# Refining a nanobody against an SseB N-terminal domain-containing protein

The target is an SseB protein N-terminal domain-containing protein from Pseudonocardiaceae.

Target sequence: MAYVPATVVAEDVAFELRRTAEGGLALPAYSTLDDLVRCCGPRQRWVSVRTEGVAECARACGADVVLWDVALPEEAFR

Starting nanobody, numbered sequentially along the chain: QVQLQESGGGLVQAGGSLRLSCAVSGSSFKVNIMGWYRQAPGKQREFVASITSGGSAYYRDSVKGRFTISRDNAKNTVYLQMNSLKPEDTAVYYCNAALTSDAPMSLAEEYWGQGTQVTVSS

The predicted pose of the binder on its target:
């Protein structure tokens, strides 16, 4: 399983995308729940998805790239 | 129906200890994160501690070194050992859990207990 930051907007699930330095969109994904919590904080909401399905999630939400296990700065934690 | 049942609250003098428990029942879903929040009268609910199914624990700064969170995955039960209690710790303590199904894609669903009162007298 992979753990993908997400929230609910107007009763729909929305993946929490990040801007890349090049101005594109990245889908963050985490290899373990512990990595998600360490990298995004204990209040981060997520969707669990099979690891092989992450690329499809990225395409569906318009992300240009998947970034694995990338930490947020602590001031960006929820 | 998923139910979270807290226990172990009560009245204690400053410097004392309490142990809170919370069991998750009514779900075959994986309990990914369990934790504790608290709310004092007139204040917003605030994070206290959480623990993942993998055993990683996270604490609010003001409770680090005094509180310890642990879990029993077989029982879907989380514990909060509260030591060196202060009057500022007085609040209703709420158990919180985030669960996912075994579906190929599953949103983590969040559940709350009804709360247990902790009162720390000076």
């Amino acid at each position: 399983m992979a753990y993908v930051p997400a929230t609910v907007v107007a009763e729909d699930v929305a993946f929490e995308l990040r801007r890349t330095a090049e101005g594109g969109l990245a889908l963050p994904a985490y290899s373990t729940l512990d990595d998600l919590v360490r990298c995004c904080g204990p209040r981060q909401r997520w969707v669990s998805v099979r690891t092989e399905g992450v690329a499809e999630c990225a395409r569906a939400c318009g992300a240009d790239v998947v970034l694995w296990d990338v930490a947020l700065p602590e001031e960006a934690f929820r | 129906q998923v139910q979270l049942q807290e226990s172990g609250g009560g009245l204690v003098q400053a410097g004392g200890s309490l142990r809170l428990s919370c069991a998750v029942s009514g779900s075959s879903f994986k309990v990914n994160i369990m934790g504790w929040y608290r709310q004092a009268p007139g204040k917003q609910r605030e994070f206290v501690a959480s623990i993942t199914s993998g055993g990683s624990a996270y604490y609010r700064d003001s409770v680090k070194g005094r509180f310890t969170i642990s879990r029993d995955n077989a029982k879907n039960t989380v514990y909060l050992q509260m030591n060196s209690l202060k009057p500022e710790d007085t609040a209703v303590y709420y158990c919180n859990a985030a669960l996912t199904s075994d579906a190929p894609m599953s949103l983590a669903e969040e559940y709350w207990g009804q709360g247990t009162q902790v009162t720390v007298s000076s």

Every structure and binding outcome here is computed, not measured.

## Step 1

Where does the nanobody variant I33→M + S106→Q land relative to its parent, the best design so far? Below it in predicted binding, so the starting design stays.

In CDR1, I33 rests against target L33, V37 and W46. Methionine keeps V37 and W46 but loses L33, suggesting that branched isoleucine fills this hydrophobic patch better. CDR3 position 106 only grazes the target with either residue, while binder T100 loses target W46.

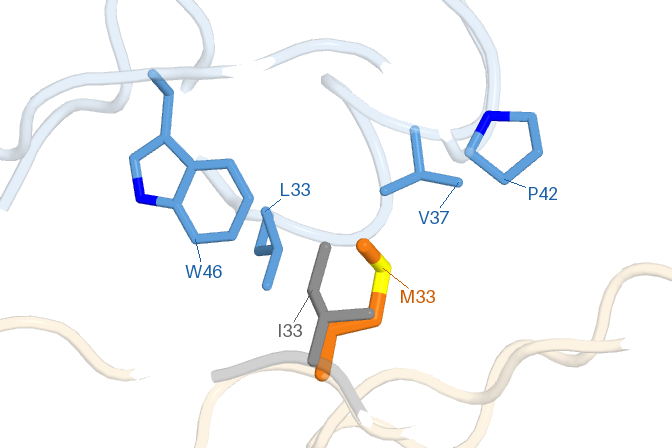
I33→M with target L33, V37, P42 and W46; close-ups show old side chains gray, new ones orange and target residues blue. Only one of the repeated predictions is pictured each time, with dashes for its possible hydrogen bonds; the text goes by what most predictions agree on, which may be fewer bonds.

## Step 2

Does S50→F + S53→Y + G54→E retain, exceed or fall short of the parent's binding? It is predicted to roughly retain it, and the parent stays.

All three changes lie in CDR2. F50 presses against target P42, which serine only brushes, while Y53 finds no steady partner. E54 puts a negative charge near target D34, so repulsion may cancel any gain in packing.

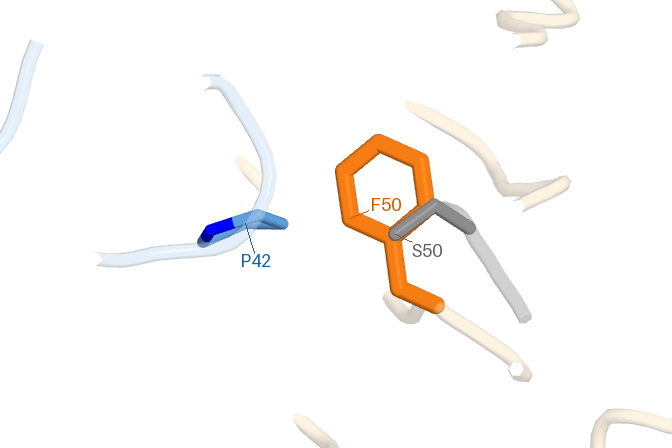
S50→F beside target P42.

## Step 3

Is T52→M + L107→W likely to hurt the interaction? Yes, predicted binding drops sharply.

In the parent, CDR2's T52 touches target L33 and V37 and hydrogen-bonds to D34, while CDR3's L107 lies against target V13 and V47. The variant cannot be placed reliably, so its contacts are unknown. Methionine lacks threonine's hydroxyl, and tryptophan may be too large for leucine's site.

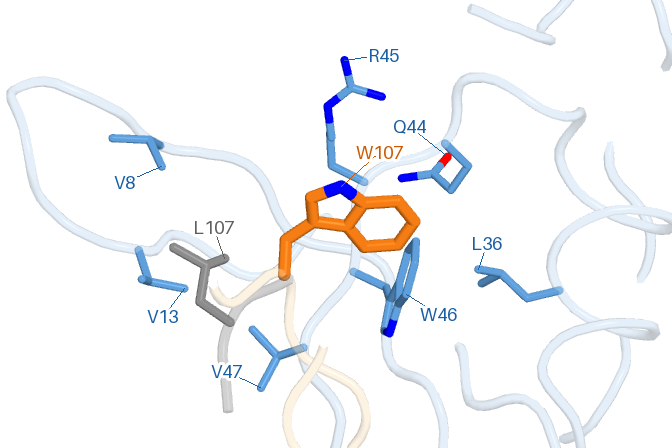
L107→W overlaid on the parent's pose, with target V8, V13, W46 and V47.

## Step 4

How does T52→H + E110→D stack up against the parent? Far behind it in predicted binding.

Again no dependable pose emerges. Histidine can hydrogen-bond, but its ring may not fit where threonine meets target D34. In CDR3, aspartate keeps the charge of E110 but has less reach for the salt bridge to target R45.

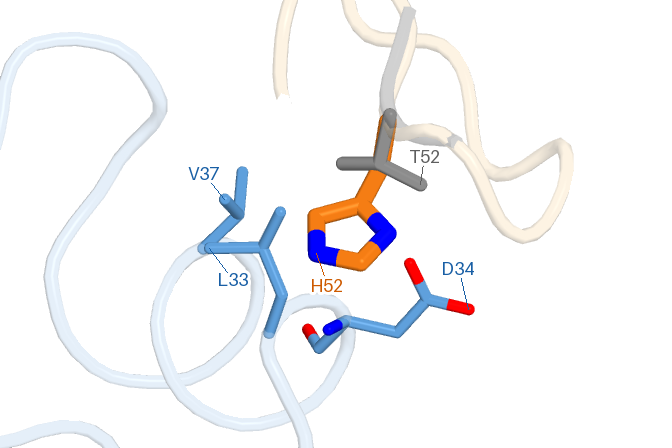
T52→H overlaid on the parent's pose, with target L33, D34 and V37.

## Step 5

Where does M105→V + A108→S land relative to the parent? Above it in predicted binding, and it becomes the new parent.

In CDR3, A108 already touches target W46 and pairs with it backbone to backbone. Serine keeps this, adds a side-chain hydrogen bond to the W46 backbone, and bonds to target R45 through its own backbone. V105 gives up methionine's packing against target F15, V47 and V49, leaving only light contact. The added hydrogen bonds plausibly explain the gain, though neither change is tested alone.

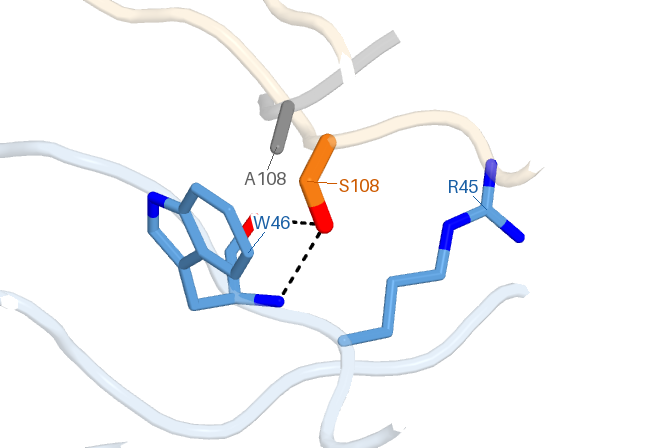
A108→S with target R45 and W46.

## Step 6

Does S108→R + E110→D retain, exceed or fall short of the parent's binding? It is predicted to fall far short.

R108 keeps the backbone pairing with target W46 but trades serine's other hydrogen bonds for ones to the backbone of target P42 and Q44. E110 pairs with target R43 in this parent, whereas D110 pairs with R45. Binder I33, S50 and A98 each lose contact with a partner, suggesting that the long arginine disturbs the wider fit.

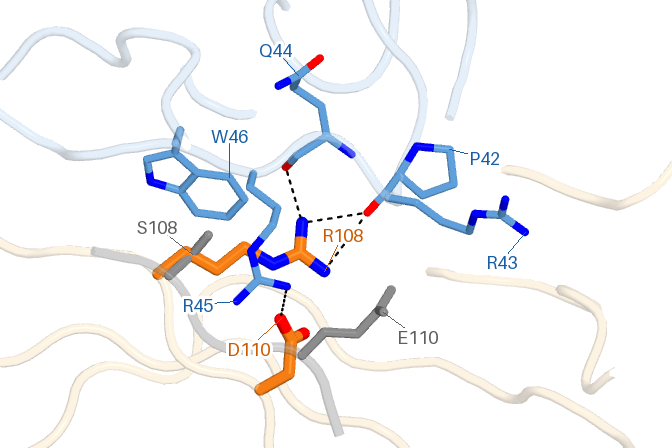
S108→R + E110→D with target P42, R43, Q44, R45 and W46.

## Step 7

Is N32→D + V105→I + S108→E likely to hurt the interaction? Yes, the predicted loss is large.

CDR1's D32 touches target L33 and W46 as asparagine does, and I105 meets target V49. E108 gains a salt bridge to target R45 but loses serine's side-chain bond to the W46 backbone. Contacts with target V37, P42 and R43 also lapse elsewhere. An attractive charge pair evidently need not improve the whole interface.

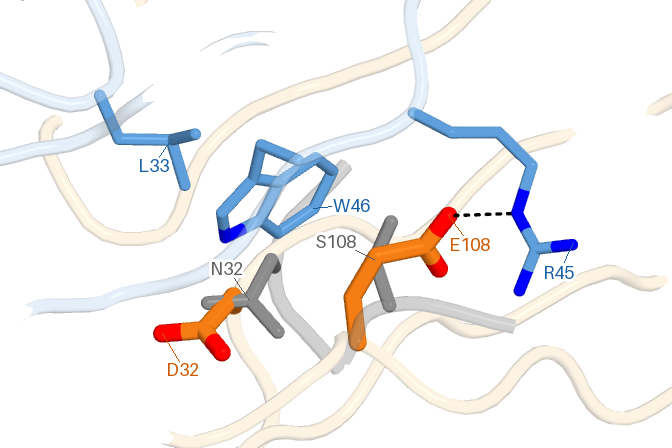
S108→E + N32→D with target L33, R45 and W46.

## Step 8

How does Y58→R + V105→T + S108→W stack up against the parent? Far behind it in the prediction, with no trustworthy pose.

CDR2's Y58 has no steady contact in this parent, and V105 only skims the target. That makes position 108 the likeliest culprit, since tryptophan puts a large ring where serine sits close against target R45 and W46.

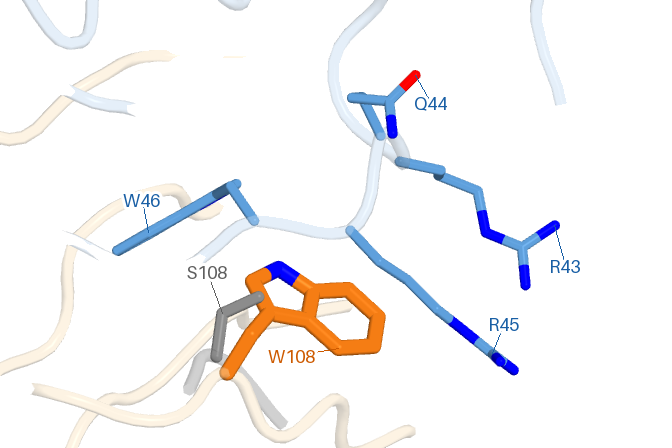
S108→W with target R43, Q44, R45 and W46.

## Step 9

Where does N32→Q + S50→I + A98→G land relative to the parent? Far below it in predicted binding.

N32 and CDR3's A98 both touch target W46, and S50 now touches target P42. Glutamine and isoleucine add bulk, while glycine removes a methyl group and may loosen the loop. The variant's placement is too uncertain to distinguish these effects.

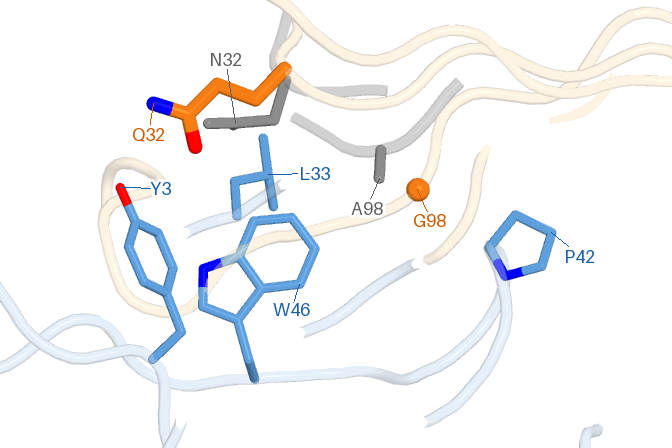
N32→Q + A98→G overlaid on the parent's pose, with target L33, P42 and W46.

## Step 10

Does N32→D + S106→A + E110→D retain, exceed or fall short of the parent's binding? It is predicted to fall short.

D32 still touches target L33 and W46, and D110 keeps the salt bridge to target R43. However, A106 loses the backbone hydrogen bond that S106 makes with target S48 in this parent, and binder S50 leaves target P42. Those losses may contribute, as may placing aspartate's charge against hydrophobic side chains.

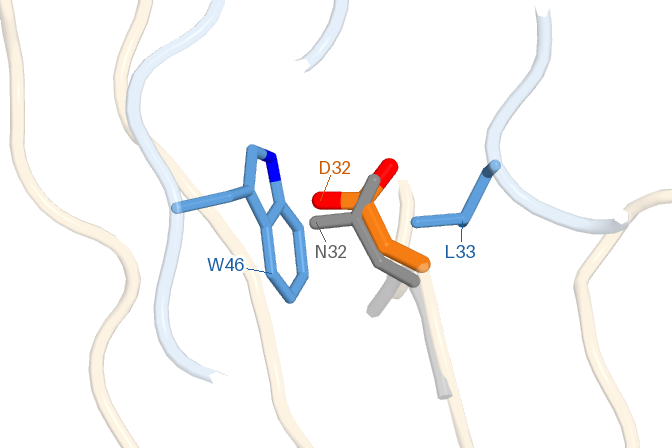
N32→D with target L33 and W46.

## Step 11

Is S50→F + T100→M likely to hurt the interaction? Yes, predicted binding falls steeply.

F50 adds target V37 to serine's contact with P42, and CDR3's M100 touches target W46 as threonine does. Meanwhile, framework F47 loses target P42 and binder S56 loses its packing against target D34. Crowding is plausible, but F50 is tolerated in step 2, so methionine or the different surrounding sequence may matter more.

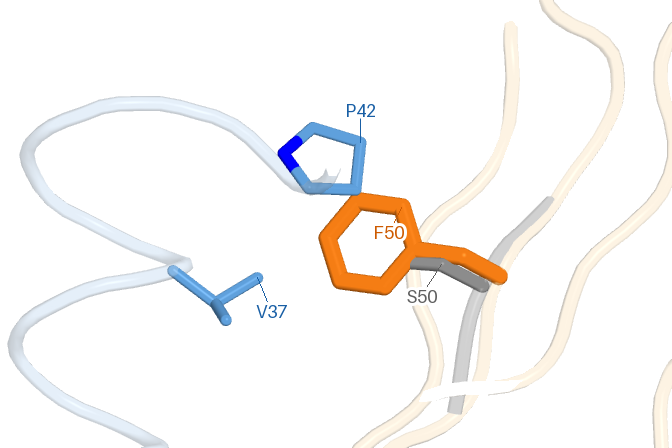
S50→F with target V37 and P42.

## Step 12

How does S108→N + E110→D stack up against the parent? Far behind it in predicted binding, and its position on the target is unresolved.

D110 can still reach target R43 in step 10, where the loss is milder, so suspicion falls on N108. Although polar, asparagine may be too large to reproduce serine's bond to the target W46 backbone.

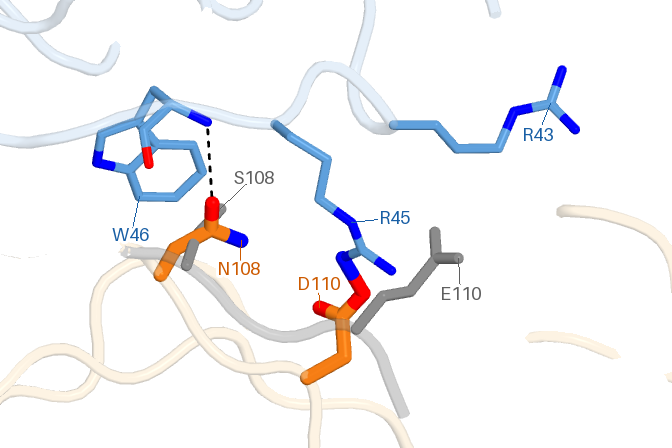
S108→N + E110→D with target R43, R45 and W46.

## Step 13

Where does N32→F + S106→I + E110→Y land relative to the parent? Far below it in the prediction, with no settled pose.

Tyrosine removes the charge that pairs E110 with target R43. Phenylalanine adds bulk beside target L33 and W46, and branched isoleucine could disturb the backbone bond from position 106 to target S48. Any of these might be responsible.

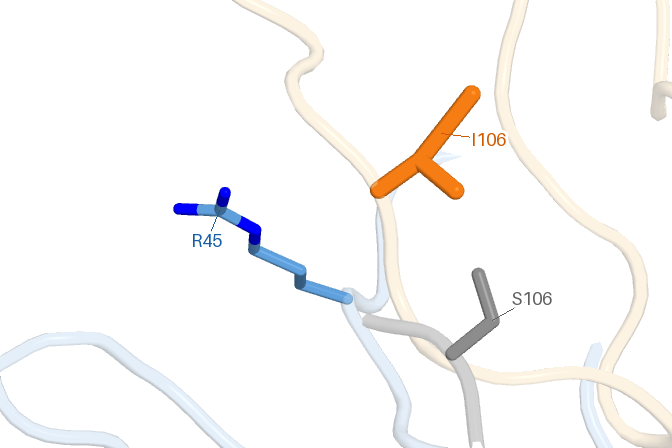
S106→I overlaid on the parent's pose, with target R45.

## Step 14

Does S56→L + Y58→I + T100→S retain, exceed or fall short of the parent's binding? It is predicted to exceed it, and all three changes carry forward.

In CDR2, L56 gives up serine's hydrogen bond to target D34 but lies against both D34 and R38. I58 meets target V37, where tyrosine has no steady contact. S100 lets go of target W46, while binder V105 settles against target V47. Aliphatic packing along the target helix probably outweighs the losses, though individual contributions are unknown.

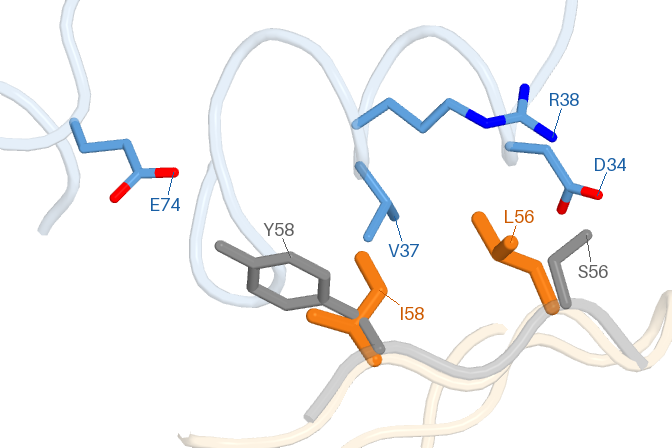
S56→L + Y58→I with target D34, V37 and R38.

## Step 15

Is I33→Y + S106→R + E110→D likely to hurt the interaction? Yes, the predicted drop is severe, and no reliable complex emerges.

Binder I33 now nestles among target L33, V37, P42 and W46, a site that may not accommodate tyrosine. R106 adds positive charge to a lightly touching position on a loop that faces target arginines, and D110 shortens the partner of target R43.

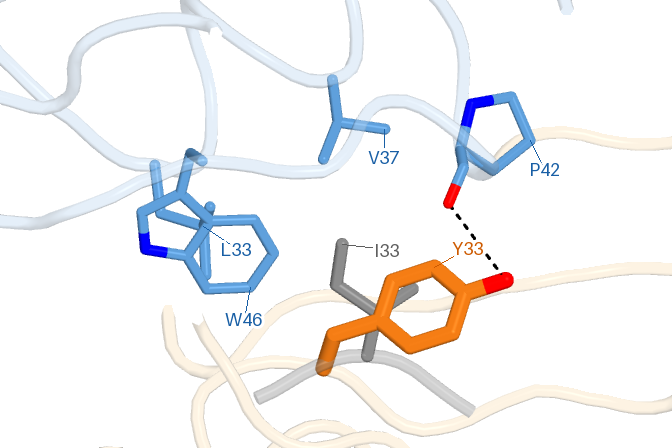
I33→Y with target L33, V37, P42 and W46.

## Step 16

How does L56→N + A98→Y + S106→Y stack up against the parent? Behind it in predicted binding.

Y98 extends alanine's contact with target W46 to R43 and R45, while Y106 remains peripheral. N56 keeps target D34 but loses R38, and binder V105 loses target V47. These contacts appear with the gain in step 14, and the tyrosine's wider reach apparently does not compensate for them.

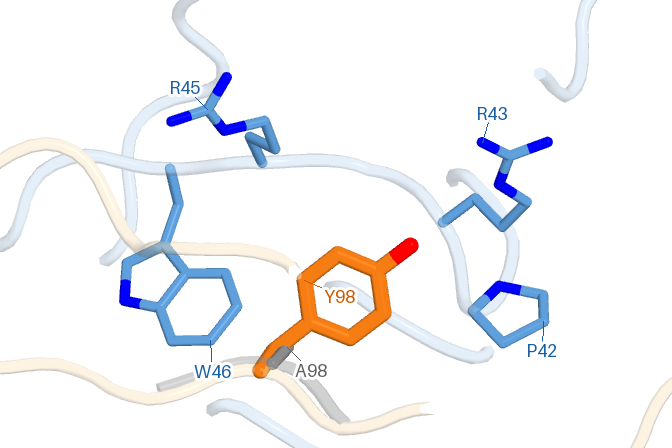
A98→Y with target P42, R43, R45 and W46.

## Step 17

Where does T52→I + L56→V + S106→T land relative to the parent? Far below it in predicted binding.

I52 touches target D34 and V37 but cannot make threonine's hydrogen bond to D34. The shorter V56 no longer reaches target R38, and T106 still only grazes the target. With the hydroxyl at 56 already gone, D34 may be left covered without a polar partner.

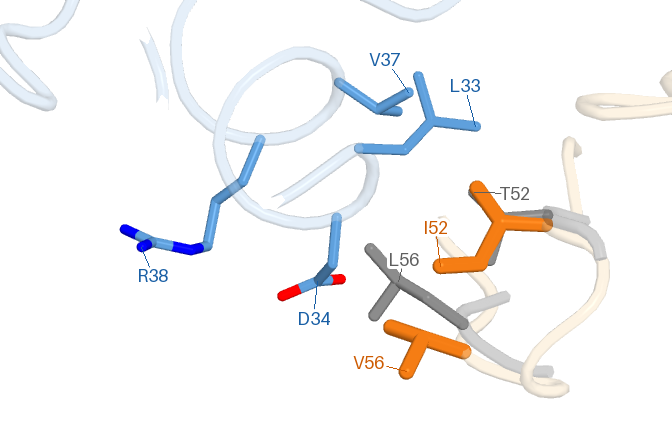
T52→I + L56→V with target L33, D34, V37 and R38.

## Step 18

Does S50→Q + L107→F + S108→Q retain, exceed or fall short of the parent's binding? It is predicted to fall far short.

Q50 keeps serine's contact with target P42. But whereas L107 sits among target A6, T7, V13, R45, W46 and V47, F107 meets only V8. Q108 touches target W46 but loses all of serine's hydrogen bonds, including the backbone pairing. The larger side chains seem to push CDR3 off the target strand.

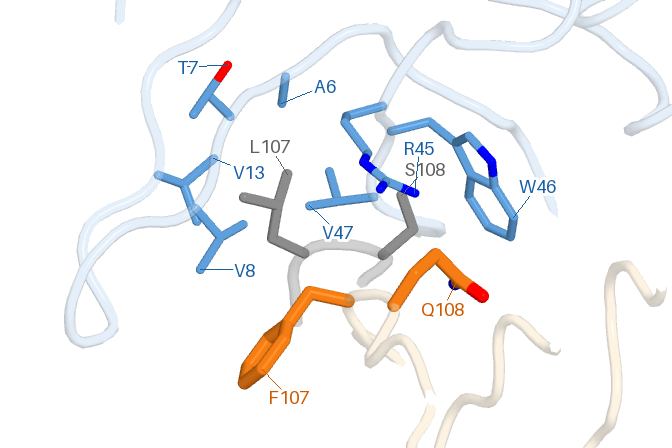
L107→F + S108→Q with target A6, T7, V8, V13, R45, W46 and V47.

## What the predictions favor

The best design comes from step 14 and carries S56→L + Y58→I + T100→S + M105→V + A108→S. It is predicted to bind far better than the start, with a confidently modelled interface.

Final sequence: QVQLQESGGGLVQAGGSLRLSCAVSGSSFKVNIMGWYRQAPGKQREFVASITSGGLAIYRDSVKGRFTISRDNAKNTVYLQMNSLKPEDTAVYYCNAALSSDAPVSLSEEYWGQGTQVTVSS

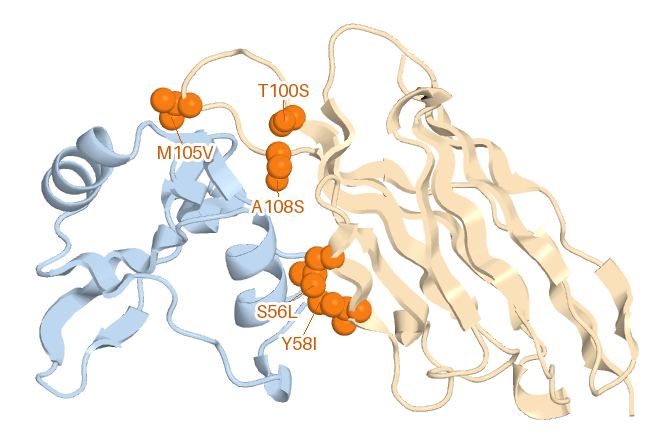
The final complex, with the target pale blue, the binder pale orange and side chains that differ from the start as orange spheres.

The predictions favor a compact CDR3 against the target strand containing W46. Binder position 107 suits leucine, and 108 suits serine, which is small enough to allow backbone pairing while adding a hydrogen bond. Binder E110 supplies a negative charge for target R43, which framework Y37 and W112 also touch. Binder N32 and A98 flank target W46, and V105 meets target V47.

Along the target helix, the predictions favor aliphatic side chains at binder positions 33, 56 and 58, covering target L33, V37 and R38. Binder T52 provides the hydroxyl for target D34, while binder F47 and S50 meet target P42.

The predictions disfavor residues larger than serine at binder position 108, aromatics at 33 or 107, and replacing T52. Every variant carrying E110→D also loses ground. Because changes always come in groups, these preferences are inferences, but they point toward preserving close fit and hydrogen bonds before adding bulk.